The target is a DUF4269 domain-containing protein from Paenibacillaceae.

Target sequence: MVNTRWFSLDYLRSGTKEQVEVFQLLTDYRIFQILENYQPILVGTIPIGIAVETSDLDVICCVQDFDEFERFNKANFEDYEGFSVIRRMVEGIERIKINFTLGRWPIEIFGQNKPTHMQNGFLHMVIEDRLLRLYGERFKDYIVQLKTNGLKTEPAFAKALKLEGDPYLELLKLSRWTDRELEELWEEPK

Starting binder sequence: DEKFEEVLDIIYAAYKELVKEFNGKQPTKITNILVKIAKANGMTTTEGYRLFYIATVMYLAAQ

Co-folded model of the target and the binder:
């Protein structure tokens, strides 16, 4: 079953109070309409309902021409509070991060030359959402507790599932597991 | 809807040809071509991205 809900903001309208607020904010400021041609996806904790007080809005984009993308984002967002652009080359692969404040929310627009559904931000969100749905509310409460105590999202999932090694890599490996295999991975205490 | 599924058949066929043509490389270029095809068949840009994602999943499942 292929879930394509992530390609629009509509699923946020019927969610938590924060998800509804974020839907209204991103719609009012036309963020996804402005970024339409860059395959925008909202990722991170808001889409999957595990945000904490310090959570940001993360939008990933597919970018081919980084000079053009930078100019485009300056033209649209430069006047927002805290606007900044950081471009980095890592092993010949360019990445761009654009940050500013949108209403009360810090927002980051991240771009690389890769379709957004192939980017780690998307892949992590998908497996994390799947685990939350599979294990239910007690698991979700535990993840939120770990995050509130200072853990980042992927480390929190890895700790809850007792995964050893790099949380970011180990969670991606779980994407290949069946639901039955995943159900055996987590057993509620007691 | 029926139109979305009809365009999906077109997009998936094109996806298989493009993956072969680009030797499994340059996925961003493949996306751009497929979105243009989707829009030429009456889809929105966002629907084009959904079609590309579905085609990717179908292709990987068939390998």
């Amino acid at each position: 079953m292929v879930n394509t809900r992530w390609f629009s903001l509509d699923y946020l309208r019927s969610g938590t109070k924060e998800q509804v607020e974020v839907f209204q904010l991103l719609t009012d400021y036309r963020i996804f309409q402005i970024l339409e041609n860059y395959q925008p996806i909202l990722v991170g904790t808001i889409p999957i309902g595990i945000a904490v007080e310090t959570s940001d809005l993360d939008v990933i984009c597919c970018v081919q021409d980084f000079d053009e993308f930078e100019r485009f984002n300056k033209a649209n967002f430069e006047d927002y509070e805290g606007f900044s652009v950081i471009r980095r080359m890592v092993e010949g692969i360019e990445r761009i991060k654009i940050n500013f404040t949108l209403g009360r929310w810090p927002i980051e627009i991240f771009g690389q030359n890769k379709p957004t559904h192939m980017q780690n931000g998307f892949l992590h969100m998908v497996i994390e959402d799947r685990l939350l749905r599979l294990y239910g509310e007690r698991f979700k409460d535990y993840i939120v507790q770990l995050k509130t105590n200072g853990l980042k999202t992927e480390p929190a999932f890895a700790k809850a599932l007792k995964l050893e090694g790099d949380p970011y890599l180990e969670l991606l490996k779980l994407s290949r597991w069946t639901d039955r295999e995943l159900e055996e991975l987590w057993e509620e205490p007691k | 809807d029926e139109k979305f599924e009809e365009v999906l058949d077109i997009i998936y066929a094109a996806y298989k040809e493009l993956v072969k043509e680009f030797n499994g490389k340059q996925p961003t270029k493949i996306t751009n071509i497929l979105v243009k095809i989707a829009k030429a068949n009456g889809m929105t840009t966002t629907e084009g991205y959904r079609l590309f994602y579905i085609a990717t999943v179908m292709y990987l499942a068939a390998q």

All structures and binding outcomes here are computed predictions, and none is an experimental measurement.

## Round 1: position 49

Tyr49Ser has a strongly negative predicted effect relative to the starting binder, which remains the baseline. On binder helix 3, Tyr49 rests against target Phe7 and Gln39 and hydrogen-bonds to the backbone of target Glu36 and Gln39. The variant has no reliable bound position, probably because serine is too short to replace those contacts.

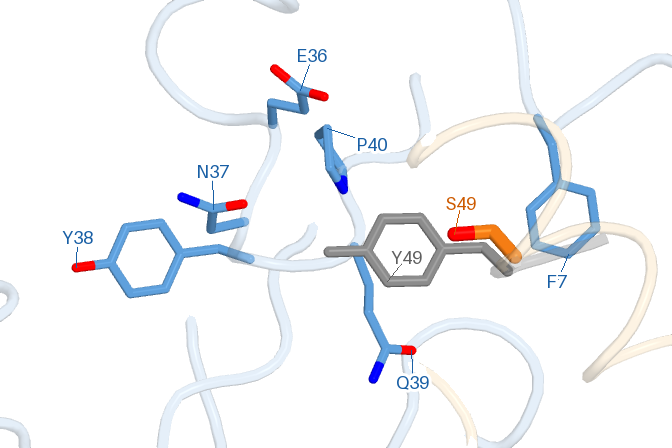
Tyr49Ser overlaid on the baseline pose, with the old side chain gray, the new one orange, and target residues including Phe7, Glu36 and Gln39 blue. In every panel, a dashed line is a polar contact in that particular model; the text goes by what most predictions agree on, which may be fewer bonds.

## Round 2: positions 49 and 52

For Tyr49Phe with Phe52Tyr, the predicted effect is sharply negative. Phe49 still meets target Phe7 and Gln39 and adds Ile41, but lacks the hydroxyl that bonded to the target backbone. Tyr52 keeps target His117 and loses Pro115. Binder Thr45 also loses its hydrogen bond to target Glu36, and binder Thr46 its contact with target Phe7. The missing hydroxyl is a plausible cause, though either mutation could contribute.

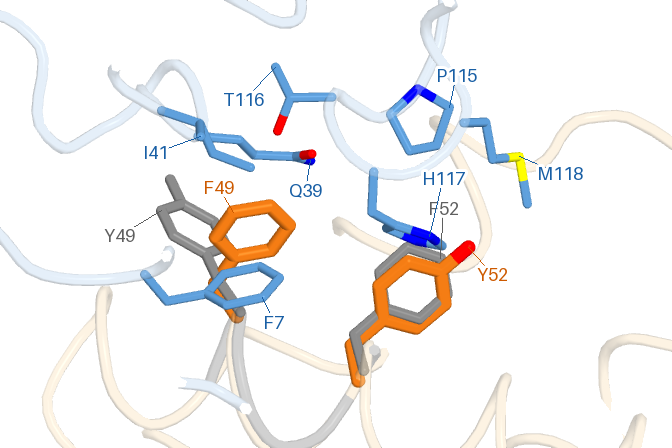
Tyr49Phe and Phe52Tyr with target Phe7, Gln39, Ile41, Pro115 and His117.

## Round 3: position 57

Val57Leu is roughly neutral in the prediction and is not kept. Either side chain touches target Val2, and binder Thr31 picks up a contact with target Gln39. The extra carbon seems tolerated without adding anything useful.

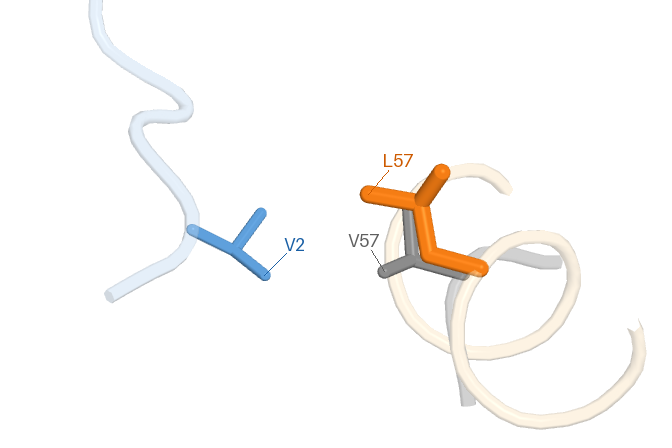
Val57Leu beside target Val2.

## Round 4: position 50

The predicted effect of Arg50Glu is strongly negative. Binder Arg50 lies against target Thr4 and Phe7 and hydrogen-bonds to Ser8, whereas the variant cannot be placed with confidence. A carboxylate may be costly to shield from water beside the target's aromatic ring.

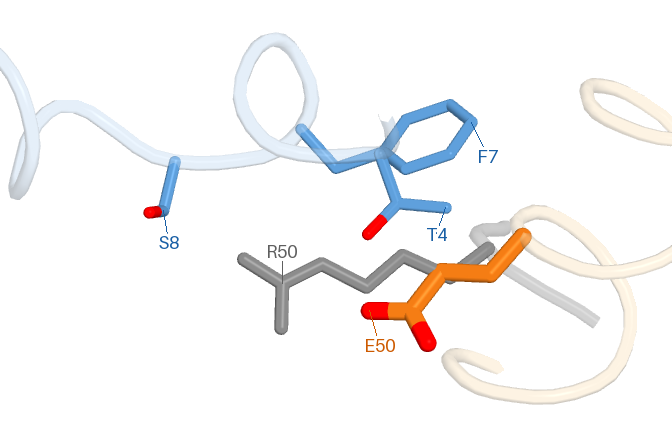
Arg50Glu with target Thr4, Phe7 and Ser8.

## Round 5: positions 27 and 45

Together, Pro27Asn and Thr45Asn have a large negative predicted effect. Pro27, on binder helix 2, makes nonpolar contact with target Pro115 and Met118, while Thr45 touches and hydrogen-bonds to target Glu36. No dependable complex emerges. Asparagine may be too polar for the first site or the wrong shape for the second.

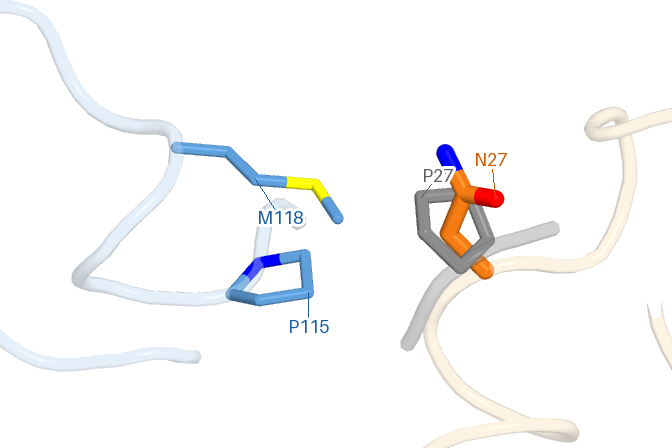
Pro27Asn overlaid on the baseline pose beside target Pro115 and Met118.

## Round 6: positions 28 and 52

Thr28Leu with Phe52Trp gives a strongly negative prediction. Binder Thr28 sits against target Cys62 and Gln64 and hydrogen-bonds to Asn113, and binder Phe52 meets target Pro115 and His117. Both replacements are larger, so crowding is possible, but the variant's placement is too uncertain to show it.

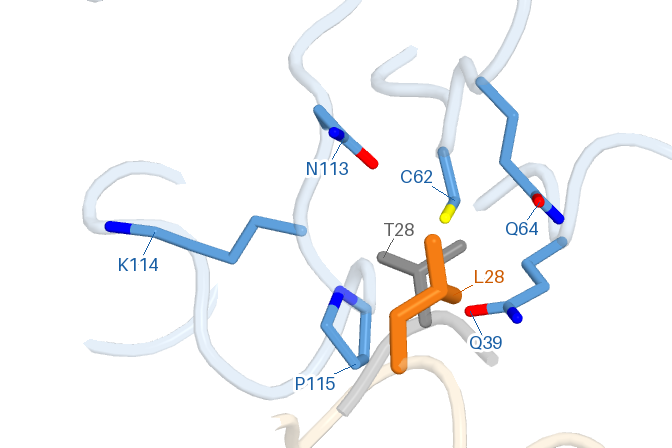
Thr28Leu with target Cys62, Gln64, Asn113 and their neighbours.

## Round 7: positions 32 and 50

With Asn32His and Arg50Lys, the predicted effect is heavily negative. The original side chains hydrogen-bond to target Gln64 and Ser8, respectively, and the variant finds no convincing binding mode. Histidine and lysine can also donate hydrogen bonds, but their different geometry may not suit these sites. Their separate effects are unknown.

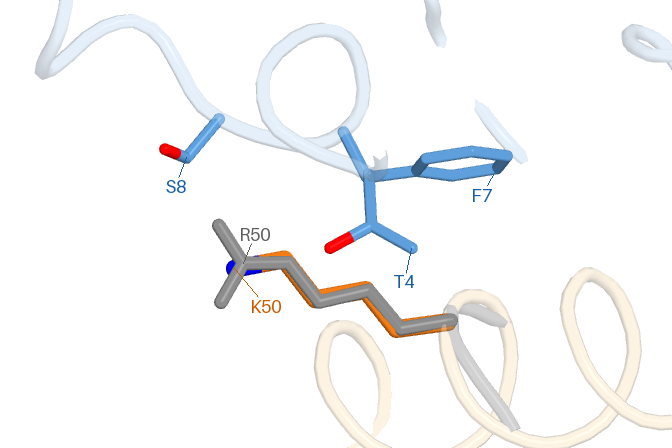
Arg50Lys overlaid on the baseline pose near target Thr4, Phe7 and Ser8.

## Round 8: positions 49 and 52

Tyr49Glu and Phe52Arg produce a large negative predicted effect. The binder gives up the rings that lie against target Phe7 and Gln39 and against Pro115 and His117, and its position becomes uncertain. Flexible, charged side chains probably substitute poorly for that aromatic packing.

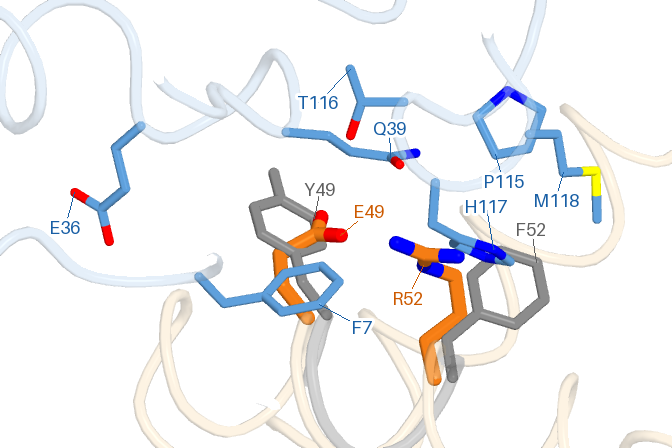
Tyr49Glu and Phe52Arg overlaid on the baseline pose with target Phe7, Gln39, Pro115 and His117.

## Round 9: position 45

For Thr45Glu, the prediction is strongly negative, so the starting binder is still the baseline. The mutation replaces a hydrogen-bond partner of target Glu36 with another carboxylate. Charge repulsion is a likely explanation, although there is no trustworthy bound structure to confirm it.

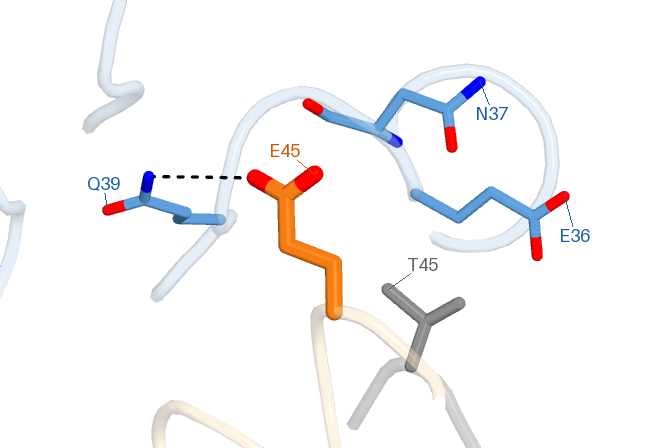
Thr45Glu near target Glu36, Asn37 and Gln39.

## Round 10: position 50

Arg50Met has a positive predicted effect and enters the baseline. Methionine preserves the packing against target Thr4 and Phe7 but gives up the hydrogen bond to Ser8, and binder Tyr53 loses contact with target Thr4. Neither that bond nor the positive charge appears necessary. A flexible, nonpolar side chain may cover this patch at a lower cost in shedding water than arginine or glutamate.

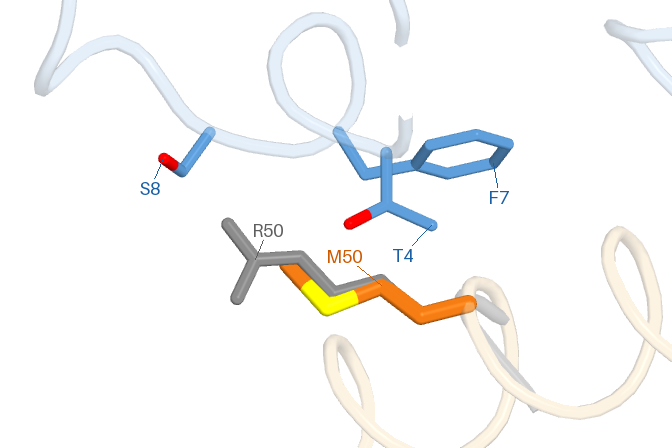
Arg50Met with target Thr4, Phe7 and Ser8.

## Round 11: position 28

The predicted effect of Thr28Asn is sharply negative against the new baseline. Threonine fits against target Cys62 and Gln64 while bonding to Asn113, but the asparagine variant has no well-defined placement. Hydrogen-bonding ability alone seems insufficient here, and threonine's compact, branched shape may matter more.

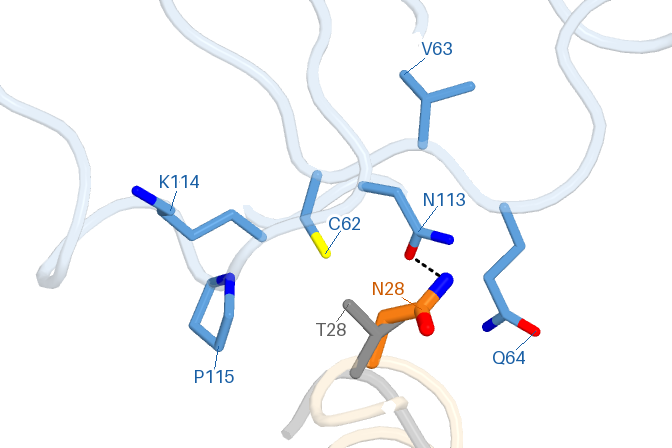
Thr28Asn among target residues including Cys62, Gln64 and Asn113.

## Round 12: positions 52 and 56

Pairing Phe52Ile with Thr56Tyr has a strongly negative predicted effect. In the baseline both binder residues touch target His117, with Thr56 also hydrogen-bonding to it and Phe52 reaching target Pro115. The variant's contacts cannot be read reliably. Removing one ring and adding another a helical turn away may spoil the fit around that histidine.

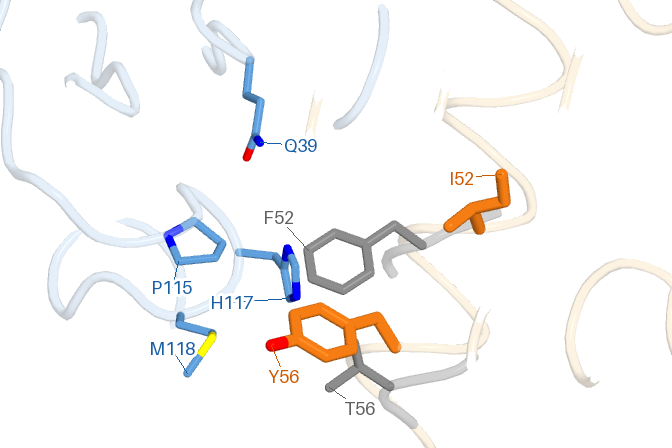
Phe52Ile and Thr56Tyr with target Gln39, Pro115, His117 and Met118.

## Round 13: positions 28 and 31

For Thr28Val with Thr31Met, the predicted effect is positive, and both helix 2 mutations are carried forward. Val28 retains target Cys62 and Gln64, loses the hydrogen bond to Asn113, and gains packing against Lys114 and Pro115. Met31 keeps threonine's contact with target Gln39 and extends to Cys62. Elsewhere, binder Thr56 loses its hydrogen bond to target His117.

Valine preserves threonine's branching next to the backbone, which leucine and asparagine lack. Broader nonpolar packing plausibly outweighs the lost bonds, but the gain cannot be assigned to either mutation alone.

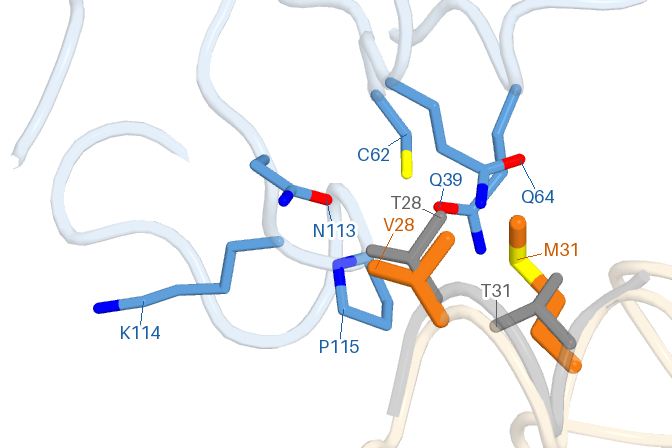
Thr28Val and Thr31Met with target Gln39, Cys62, Gln64, Asn113, Lys114 and Pro115.

## Round 14: positions 52 and 53

Phe52Tyr plus Tyr53Thr yields a large negative predicted effect. Tyr52 keeps the contacts with target Pro115 and His117. Thr53 still touches target Phe7 and His117 and adds a hydrogen bond to the latter, but no longer reaches Val2 or Phe122. The new bond may not repay the lost ring, though Phe52Tyr, also present in round 2, could share responsibility.

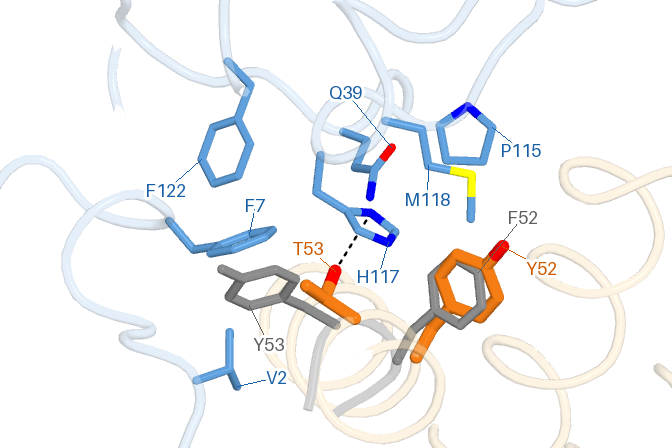
Phe52Tyr and Tyr53Thr with target Val2, Phe7, Pro115, His117 and Phe122.

## Round 15: position 31

Met31Ile is strongly negative in the prediction, so methionine stays. Binder Met31 spans target Gln39 and Cys62, while the variant has no credible bound arrangement. Both side chains are hydrophobic, which suggests that shape matters: isoleucine is shorter and bulkier near the backbone.

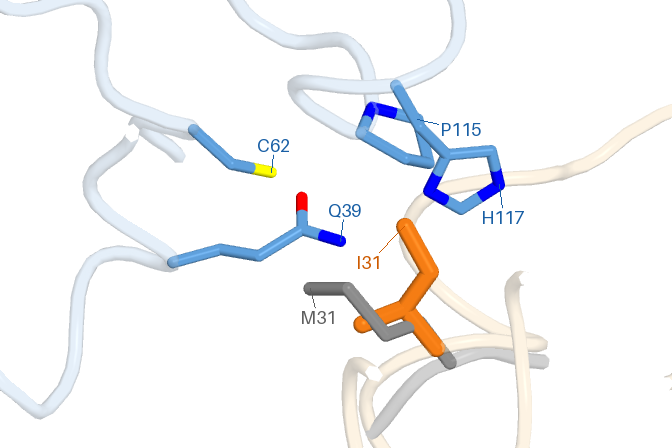
Met31Ile overlaid on the baseline pose with target Gln39, Cys62, Pro115 and His117.

## Round 16: positions 9 and 60

Asp9Lys and Leu60Glu together have a positive predicted effect and join the baseline. Neither position, on binder helices 1 and 3 respectively, makes a persistent target contact before or after. Binder Thr56 regains its hydrogen bond to target His117, but the contacts do not explain how these mutations help.

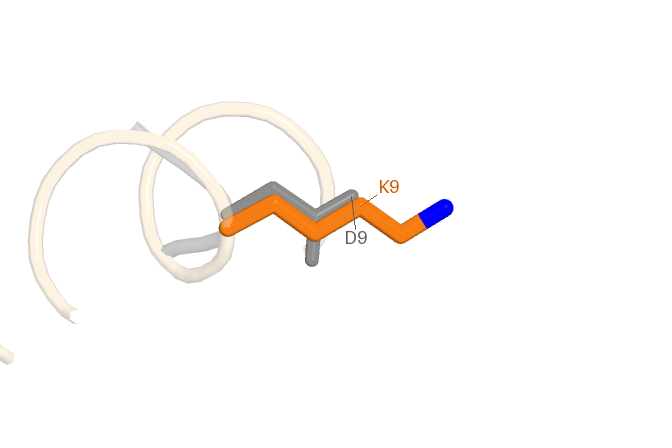
Asp9Lys, with no target residue close enough to be drawn.

## What the predictions favor

The best design carries Asp9Lys, Thr28Val, Thr31Met, Arg50Met and Leu60Glu. Its predicted binding is far better than the starting binder's, and its interface is modelled with confidence.

Final binder sequence: DEKFEEVLKIIYAAYKELVKEFNGKQPVKIMNILVKIAKANGMTTTEGYMLFYIATVMYEAAQ

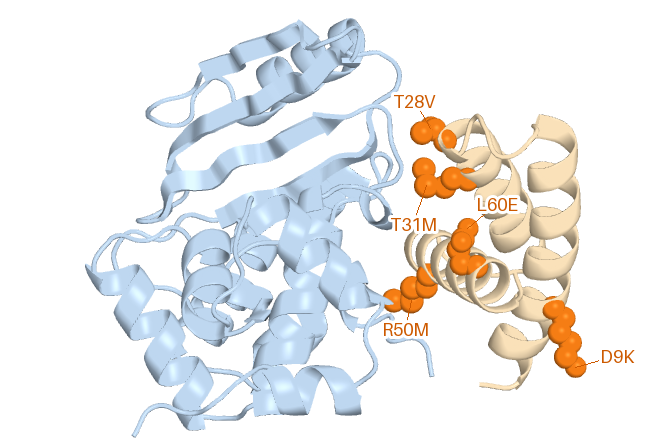
The whole final complex, with the target pale blue, the binder pale orange, and side chains that differ from the start as orange spheres.

The predictions favor an aromatic centre on binder helix 3. Tyr49 packs against target Phe7 and Gln39 and bonds to the backbone of Glu36, Asn37 and Gln39. Binder Phe52 covers target Pro115 and His117, and binder Tyr53 spans target Val2, Phe7, His117 and Phe122. Around them, the favored binder has small hydroxyl-bearing threonines at 45 and 56 for target Glu36 and His117, nonpolar Met50 for target Thr4 and Phe7, and aliphatic residues at 54 and 57 for target Val2.

On helix 2, they favor Pro27 against target Pro115 and Met118, compact Val28 paired with flexible Met31 around target Cys62, and Asn32 bonding to target Gln64.

The clearest things to avoid in the binder are glutamate at 45 or 50, serine at 49, asparagine at 28 and isoleucine at 31. Replacing Phe52 or Tyr53, or removing the Tyr49 hydroxyl, also looks unfavorable, although those predictions come only from paired mutations.